# Fitting a minibinder to a DUF4387 protein

A surface that mixes charged and hydrophobic side chains poses an awkward problem: a binder must cover the greasy parts without stranding the charges away from water. The DUF4387 domain-containing protein from Alphaproteobacteria presented such a site, with lysine, arginine and aspartate lying among aromatic and aliphatic residues on its strands and loops.

Target sequence: MKTVKDVCRHVRSKNAGPYWVTFDLFFDGPENFAKYSQSPALGADLMHRLFGASPDQVKRFAVPSLNVVKISYARTSPQGGEIERDMHCGQQFARLLDVQLD

Starting 81-residue minibinder: SPEMSEEMRKFIREMEGSPAGLLMDFLDEYYRVPEPGRPEEAENPADLPPEIQAARARQIAIYEGLPPKFKKEAEAFLAAQ

Computed backbone of the complex, before any changes:
Amino acid sequence: MKTVKDVCRHVRSKNAGPYWVTFDLFFDGPENFAKYSQSPALGADLMHRLFGASPDQVKRFAVPSLNVVKISYARTSPQGGEIERDMHCGQQFARLLDVQLD
Amino acid sequence: SPEMSEEMRKFIREMEGSPAGLLMDFLDEYYRVPEPGRPEEAENPADLPPEIQAARARQIAIYEGLPPKFKKEAEAFLAAQ
């Protein structure tokens, strides 16, 4: 059993403009990327379960040259309370760390 | 702790000055434009809202500065959208 924390050297979250929250999963080496980057655990159901995202407004893109998976979900409303939402989005990555990938 | 560690902050600072960081910035600029109805498909770019024109200009500038292998990945990203 492997979690995101076990196979990723780094995970970050941030706003990507006013409409999206983005997670970057930096896999720890090409072997972990090859084995886990396409895990079905890293998709729309996850974003819906953890953050309430609409499943049809989740995007996932693998960047093989960087061993990165980018997962983004659309916010249900544009960012208001800018400072508070920025800090909250910057901490959302922590909710991914214990996600099981296999 | 849910806060970003100092090791993570250092890693991000080093990446932001690199070609890898530029590719990530290119991908992030895509999300600054509302979906669907992507602005770059508008009949006349000058008719796009100013904030959309600015995001598109930034994305183009970043793309032009990417090394060839990262340009290929940026193009693959756009094709997948």

Every structure and outcome here reflects a computational prediction of the interface, and none was measured in an experiment. A script chose the swaps, and each design was built from and compared with the current lead, the best design up to that point.

## Helix 2 and the target's central strands

The first design changed binder Leu27 to Trp. The leucine, in helix 2, had rested against the target's Lys70. The swap was predicted to destabilize the complex. No reliable pose emerged, so the contacts offered no explanation, although the bulky indole may have been hard to fit.

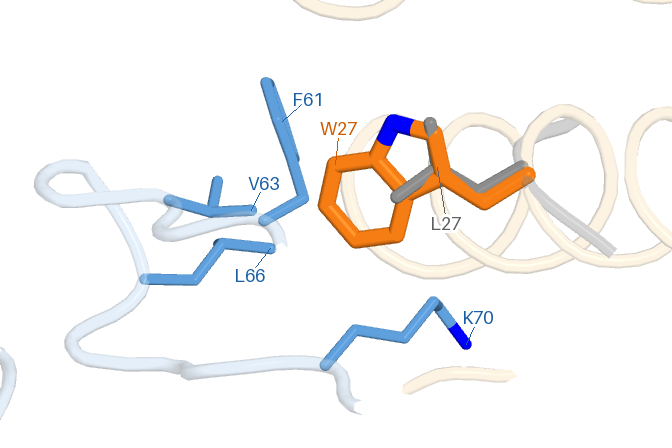
Binder Leu27 to Trp near target Phe61, Val63, Leu66 and Lys70, with the old side chain gray, the new one orange and target residues blue. Only one of the repeated predictions is pictured each time, with dashes for its possible hydrogen bonds; the text goes by what most predictions agree on, which may be fewer bonds.

Farther along the helix, binder Arg32 touched the target's Gly17. With Arg32 to Tyr, predicted affinity increased, and this design became the current lead. The tyrosine kept that contact and added target Pro18. Glycine leaves backbone exposed and proline offers a nonpolar ring, so this loop probably suited a flat aromatic side chain.

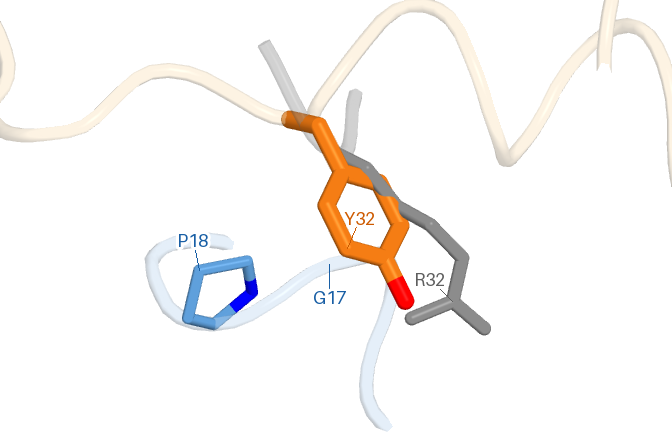
Binder Arg32 to Tyr beside target Gly17 and Pro18.

Next came Tyr31 to Met. The binder's tyrosine had contacted target Ala16, Trp20, Lys59, Lys70 and Ser72, with a backbone hydrogen bond to Trp20. The result was expected to be a weaker binder. Methionine reached target Phe61 but gave up Ala16 and Trp20, suggesting that a flexible chain could not span this patch as the ring had.

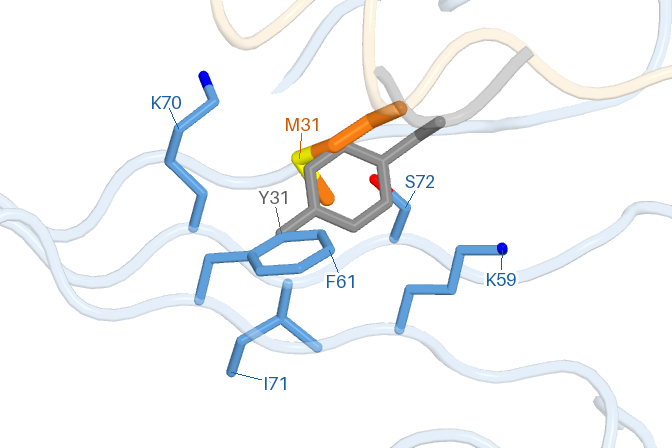
Binder Tyr31 to Met near target Lys59, Phe61, Lys70 and Ser72, with the old binder overlaid on the new pose.

## Helix 4 and the loop after helix 2

Binder Ala80, in helix 4, lay against the target's Phe61. Changing Ala80 to Asp decreased predicted affinity. The aspartate only grazed target Arg60 and Phe61. A methyl group sits comfortably on an aromatic ring, whereas the carboxylate would probably have had to shed water for little return.

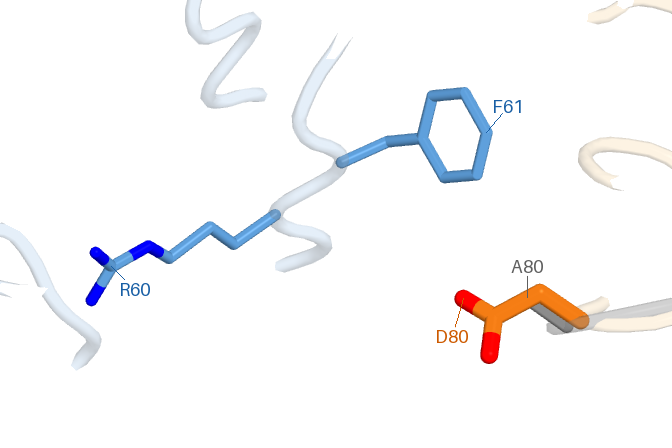
Binder Ala80 to Asp beside target Arg60 and Phe61.

The following design changed Glu35 to Pro in the binder's loop. The glutamate had formed a salt bridge with target Lys59 in the starting design, but had no consistent partner in the current lead. This swap was predicted to stabilize the complex and was carried forward with Tyr32. Proline nestled against target Tyr19, Trp20 and Ala74, while binder Arg38 gained a hydrogen bond to the backbone of target Arg75. The ring likely supplied nonpolar surface and may also have stiffened the loop.

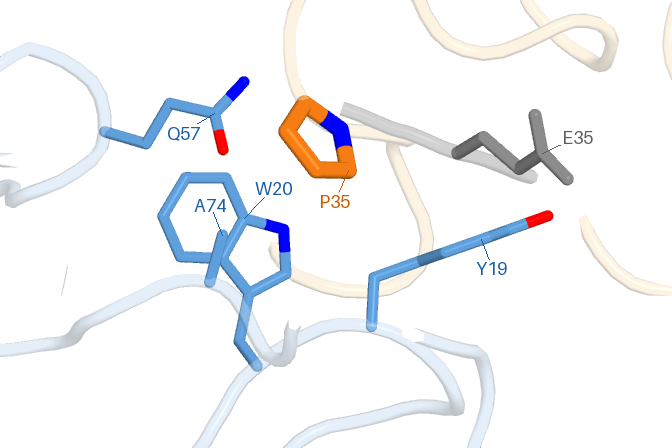
Binder Glu35 to Pro near target Tyr19, Trp20 and Ala74, with the old binder overlaid on the new pose.

## Helix 2 and the binder's N-terminal region

Binder Leu27 still touched only target Lys70 when Leu27 to Met was tried. Predicted affinity stayed about the same, and the current lead was retained. Methionine reached target Phe61 and Val63 as well as Lys70, but contacts elsewhere lapsed, including binder Leu23 with target Leu66. The gains and losses may have cancelled.

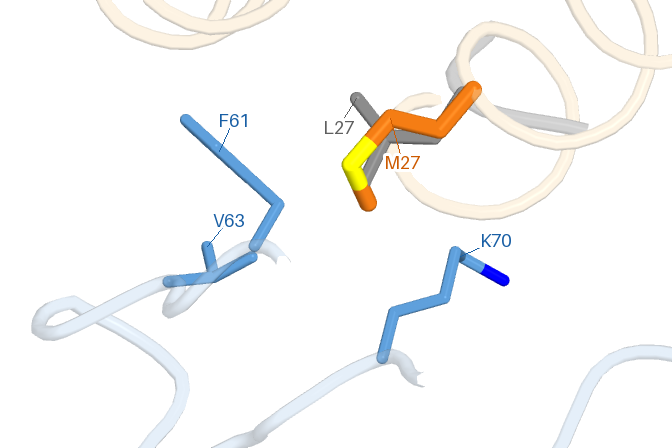
Binder Leu27 to Met among target Phe61, Val63 and Lys70.

One design paired Glu16 to Ala with Tyr31 to Leu. Binder Glu16 had no regular contact, whereas Tyr31 met target Ala16, Trp20, Lys70 and Ser72 and hydrogen-bonded to the serine. The pair was predicted to destabilize the complex. Ala16 of the binder found no partner either, and Leu31 lost target Lys70 and the Ser72 hydrogen bond, though it made a backbone hydrogen bond to Trp20. Losing the tyrosine was a plausible cause, given the earlier methionine result, but these swaps were not tested separately.

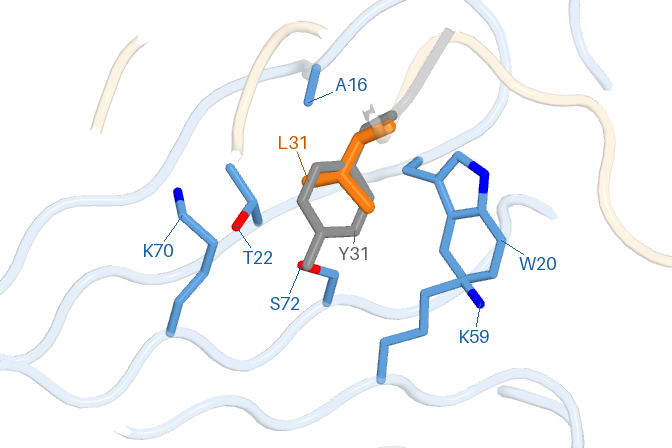
Binder Tyr31 to Leu near target Ala16, Trp20, Lys70 and Ser72.

Near the binder's N terminus, Pro2 brushed the target's Gln91 and Ala94. Pro2 to Asn gave what was expected to be a weaker binder. Asparagine made only glancing contact with those residues and with target Phe93 and Leu97, while binder Met8 and Ile12 both lost target Arg12. The proline may have helped position helix 1, as its own contacts explained little.

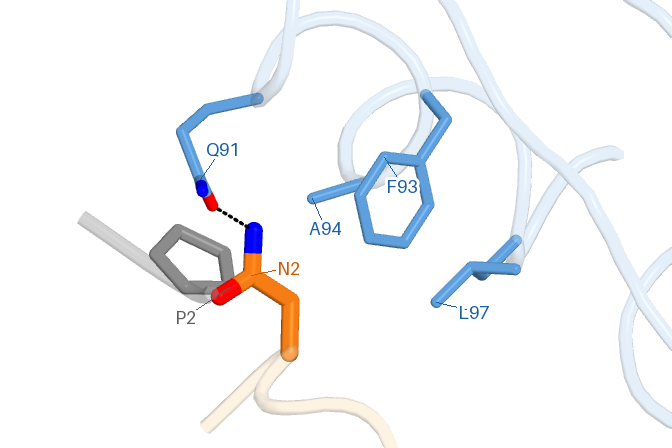
Binder Pro2 to Asn near target Gln91, Phe93, Ala94 and Leu97.

Ile12 to Met was then combined with Leu27 to Met. The binder's isoleucine had leaned on target Arg12, and its leucine on target Lys70. The complex was predicted to be about as stable as before, so neither swap was kept. Met12 added target Phe26, and Met27 again added Phe61 and Val63. However, binder Met15 lost Phe26 and Tyr31 lost Lys70, so contacts seemed largely to have changed hands.

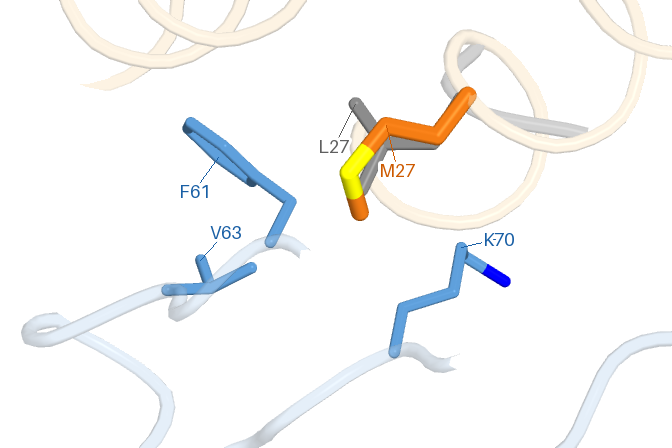
Binder Leu27 to Met, from the design also carrying Ile12 to Met, beside target Phe61, Val63 and Lys70.

Tried alone, Ile12 to Met replaced the same binder side chain next to target Arg12. It made no appreciable difference to predicted affinity, and isoleucine stayed. Once more the new methionine reached target Phe26 as binder Met15 let go, which suggested that they competed for one ring.

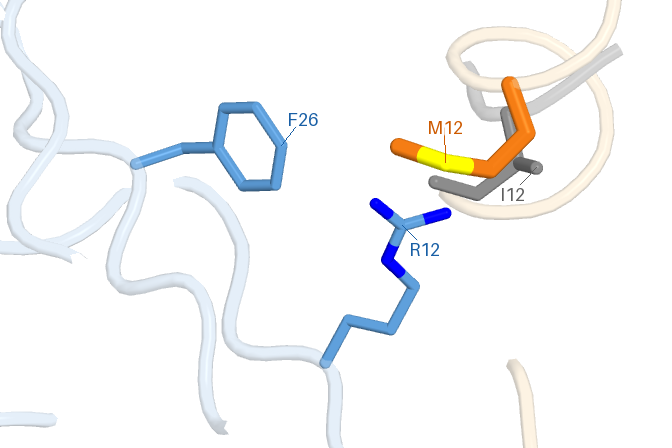
Binder Ile12 to Met beside target Arg12 and Phe26.

Another design joined Ser18 to Thr with Leu27 to Met. Binder Ser18, in the loop before helix 2, had no persistent target contact, and Leu27 lay on target Lys70. Predicted affinity increased, and both swaps entered the current lead. Met27 covered target Phe61, Val63 and Lys70, and binder Gln81 gained a backbone hydrogen bond to target Lys59. Thr18 had no steady partner. Since Met27 alone had been neutral, threonine may have shaped the loop, independently or in concert with it, but the contacts did not settle this.

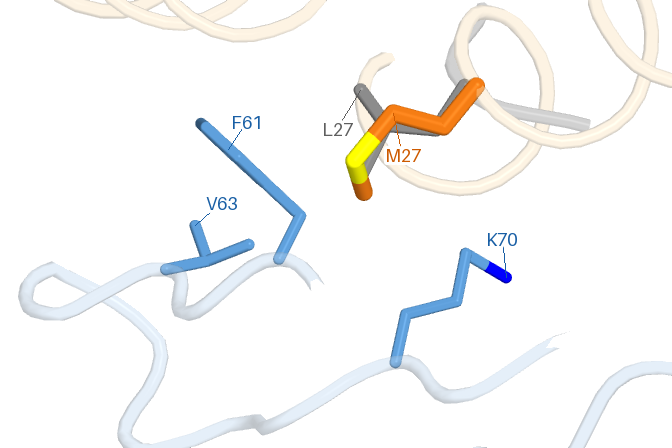
Binder Leu27 to Met, from the design also carrying Ser18 to Thr, beside target Phe61, Val63 and Lys70.

Binder Glu3 skimmed the target's Gln91 and Phe93. Glu3 to Asp left predicted affinity essentially unchanged and was not adopted. The aspartate formed a hydrogen bond to Gln91, but at the edge of an interface such a bond probably just replaced one with water.

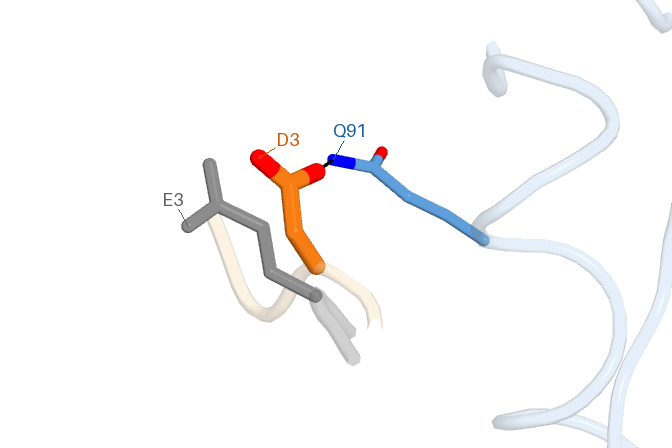
Binder Glu3 to Asp beside target Gln91.

## The middle of helix 2 and the C terminus

Binder Met24 lay across the target's Asp24, Phe26, Leu66 and Val68. Swapping Met24 to Glu was predicted to destabilize the complex. The glutamate formed salt bridges with target Arg12 and Lys70, but it abandoned the hydrophobic contacts and approached the negative charge of target Asp24. The new ion pairs apparently could not repay those costs.

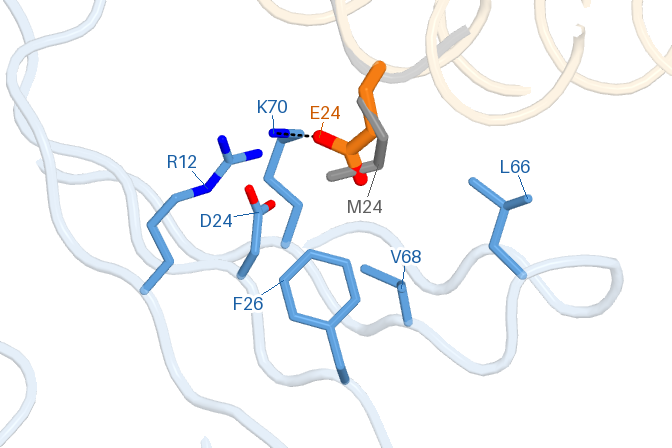
Binder Met24 to Glu among target Arg12, Asp24, Phe26, Leu66, Val68 and Lys70.

At the binder's C terminus, Gln81 made a backbone hydrogen bond to target Lys59. The design with Gln81 to Trp was expected to bind about as well as the current lead, which stayed in place. Tryptophan preserved the bond and spread over target Trp20, Lys59 and Phe61, while binder Met27 lost Phe61. That trade, or the cost of ordering a chain end, may have offset the added surface.

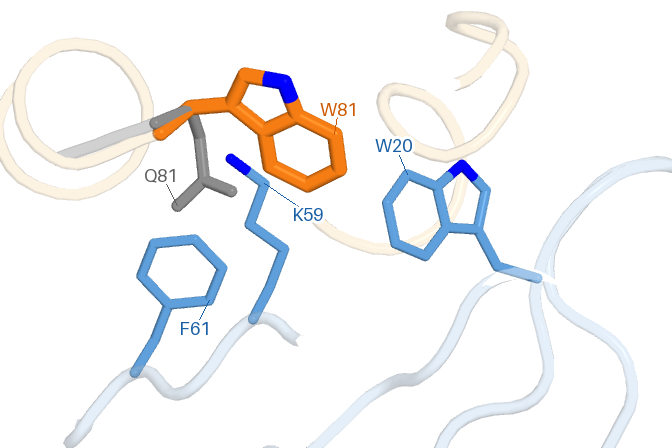
Binder Gln81 to Trp near target Trp20, Lys59 and Phe61.

Met24 to Tyr again replaced the binder methionine that covered target Asp24, Phe26, Leu66 and Val68. Predicted affinity decreased. The tyrosine hydrogen-bonded to target Arg12 and Asp24 and kept Phe26 and Leu66, but missed Val68. As with glutamate, binder Ala20 lost target Leu66 and Met27 lost Phe61. Both results suggested that a flexible, nonpolar chain fitted here in a way that new polar bonds could not replace.

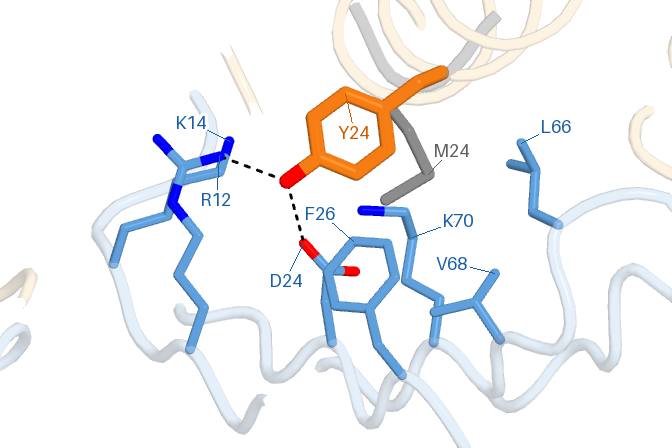
Binder Met24 to Tyr among target Arg12, Asp24, Phe26, Leu66 and Val68.

## The face of helix 1

Binder Met15 rested on the target's Phe26. Met15 to Leu had little effect on the predicted stability of the complex, and methionine was retained. Leucine touched the same ring, so either nonpolar side chain seemed adequate.

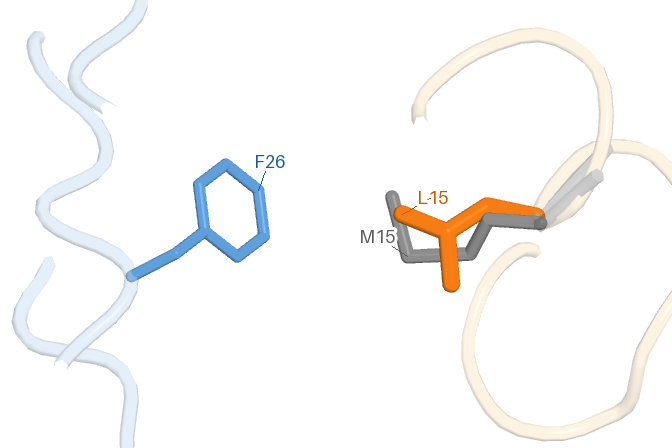
Binder Met15 to Leu beside target Phe26.

Glu7 to Asp was tried together with Phe11 to Lys. Binder Glu7 had only just reached target His10, while Phe11 sat against target Arg9, His10 and Phe26. This design was expected to be a weaker binder. Asp7 made no lasting contact, and Lys11 kept only His10. Replacing an aromatic ring with a positive charge near the target's arginines was a likely cost, although neither swap was isolated.

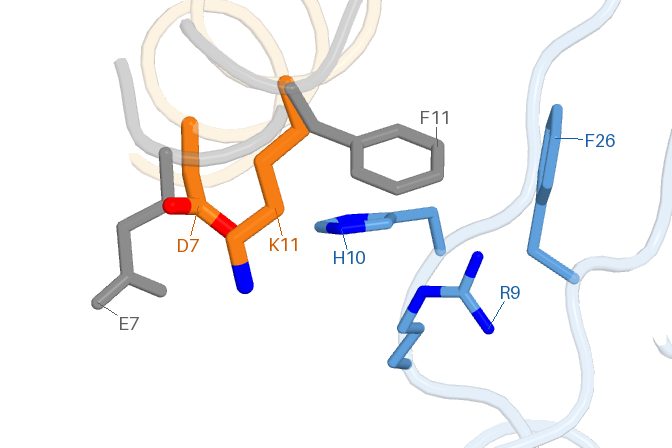
Binder Phe11 to Lys and Glu7 to Asp near target Arg9, His10 and Phe26.

## The whole interface

The best design overall carried Ser18 to Thr, Leu27 to Met, Arg32 to Tyr and Glu35 to Pro. It was expected to be a far stronger binder than the starting design, and its interface was modelled with confidence.

Final sequence: SPEMSEEMRKFIREMEGTPAGLLMDFMDEYYYVPPPGRPEEAENPADLPPEIQAARARQIAIYEGLPPKFKKEAEAFLAAQ

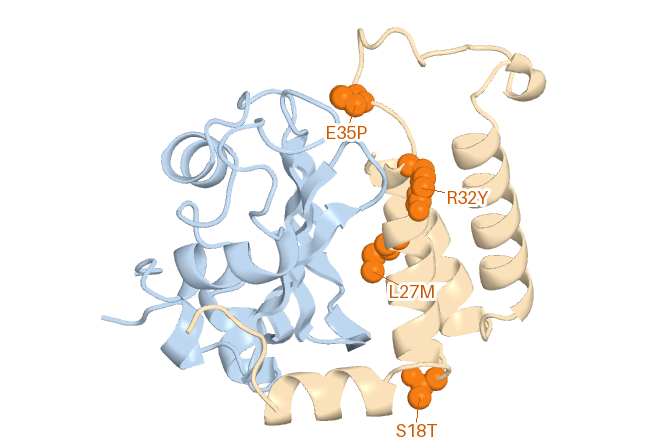
The whole final complex, with the target pale blue, the binder pale orange and the side chains that differ from the start as orange spheres.

The predictions favored nonpolar side chains across the target's strands. Binder Phe11 and Met15 covered target Phe26, with leucine equally acceptable at position 15. Flexible Met24 reached target Leu66 and Val68, and Met27, favored only alongside Thr18, reached Phe61 and Val63. Binder Phe77 and the small Ala80 also met Phe61. Among these contacts, binder Asp28, which was never varied, paired with target Lys14 and Lys70.

Around the target's stretch from Ala16 to Trp20, the predictions favored rings: binder Tyr31 spanning the strands, Tyr32 against target Gly17 and Pro18, and Pro35 against target Tyr19 and Trp20. They disfavored tryptophan at binder position 27, glutamate or tyrosine at 24, aspartate at 80, asparagine at 2, and every design that gave up Tyr31 or Phe11. Extra contacts often brought no predicted gain when they displaced a neighbor's, and salt bridges were a poor exchange for hydrophobic packing at the center of the site.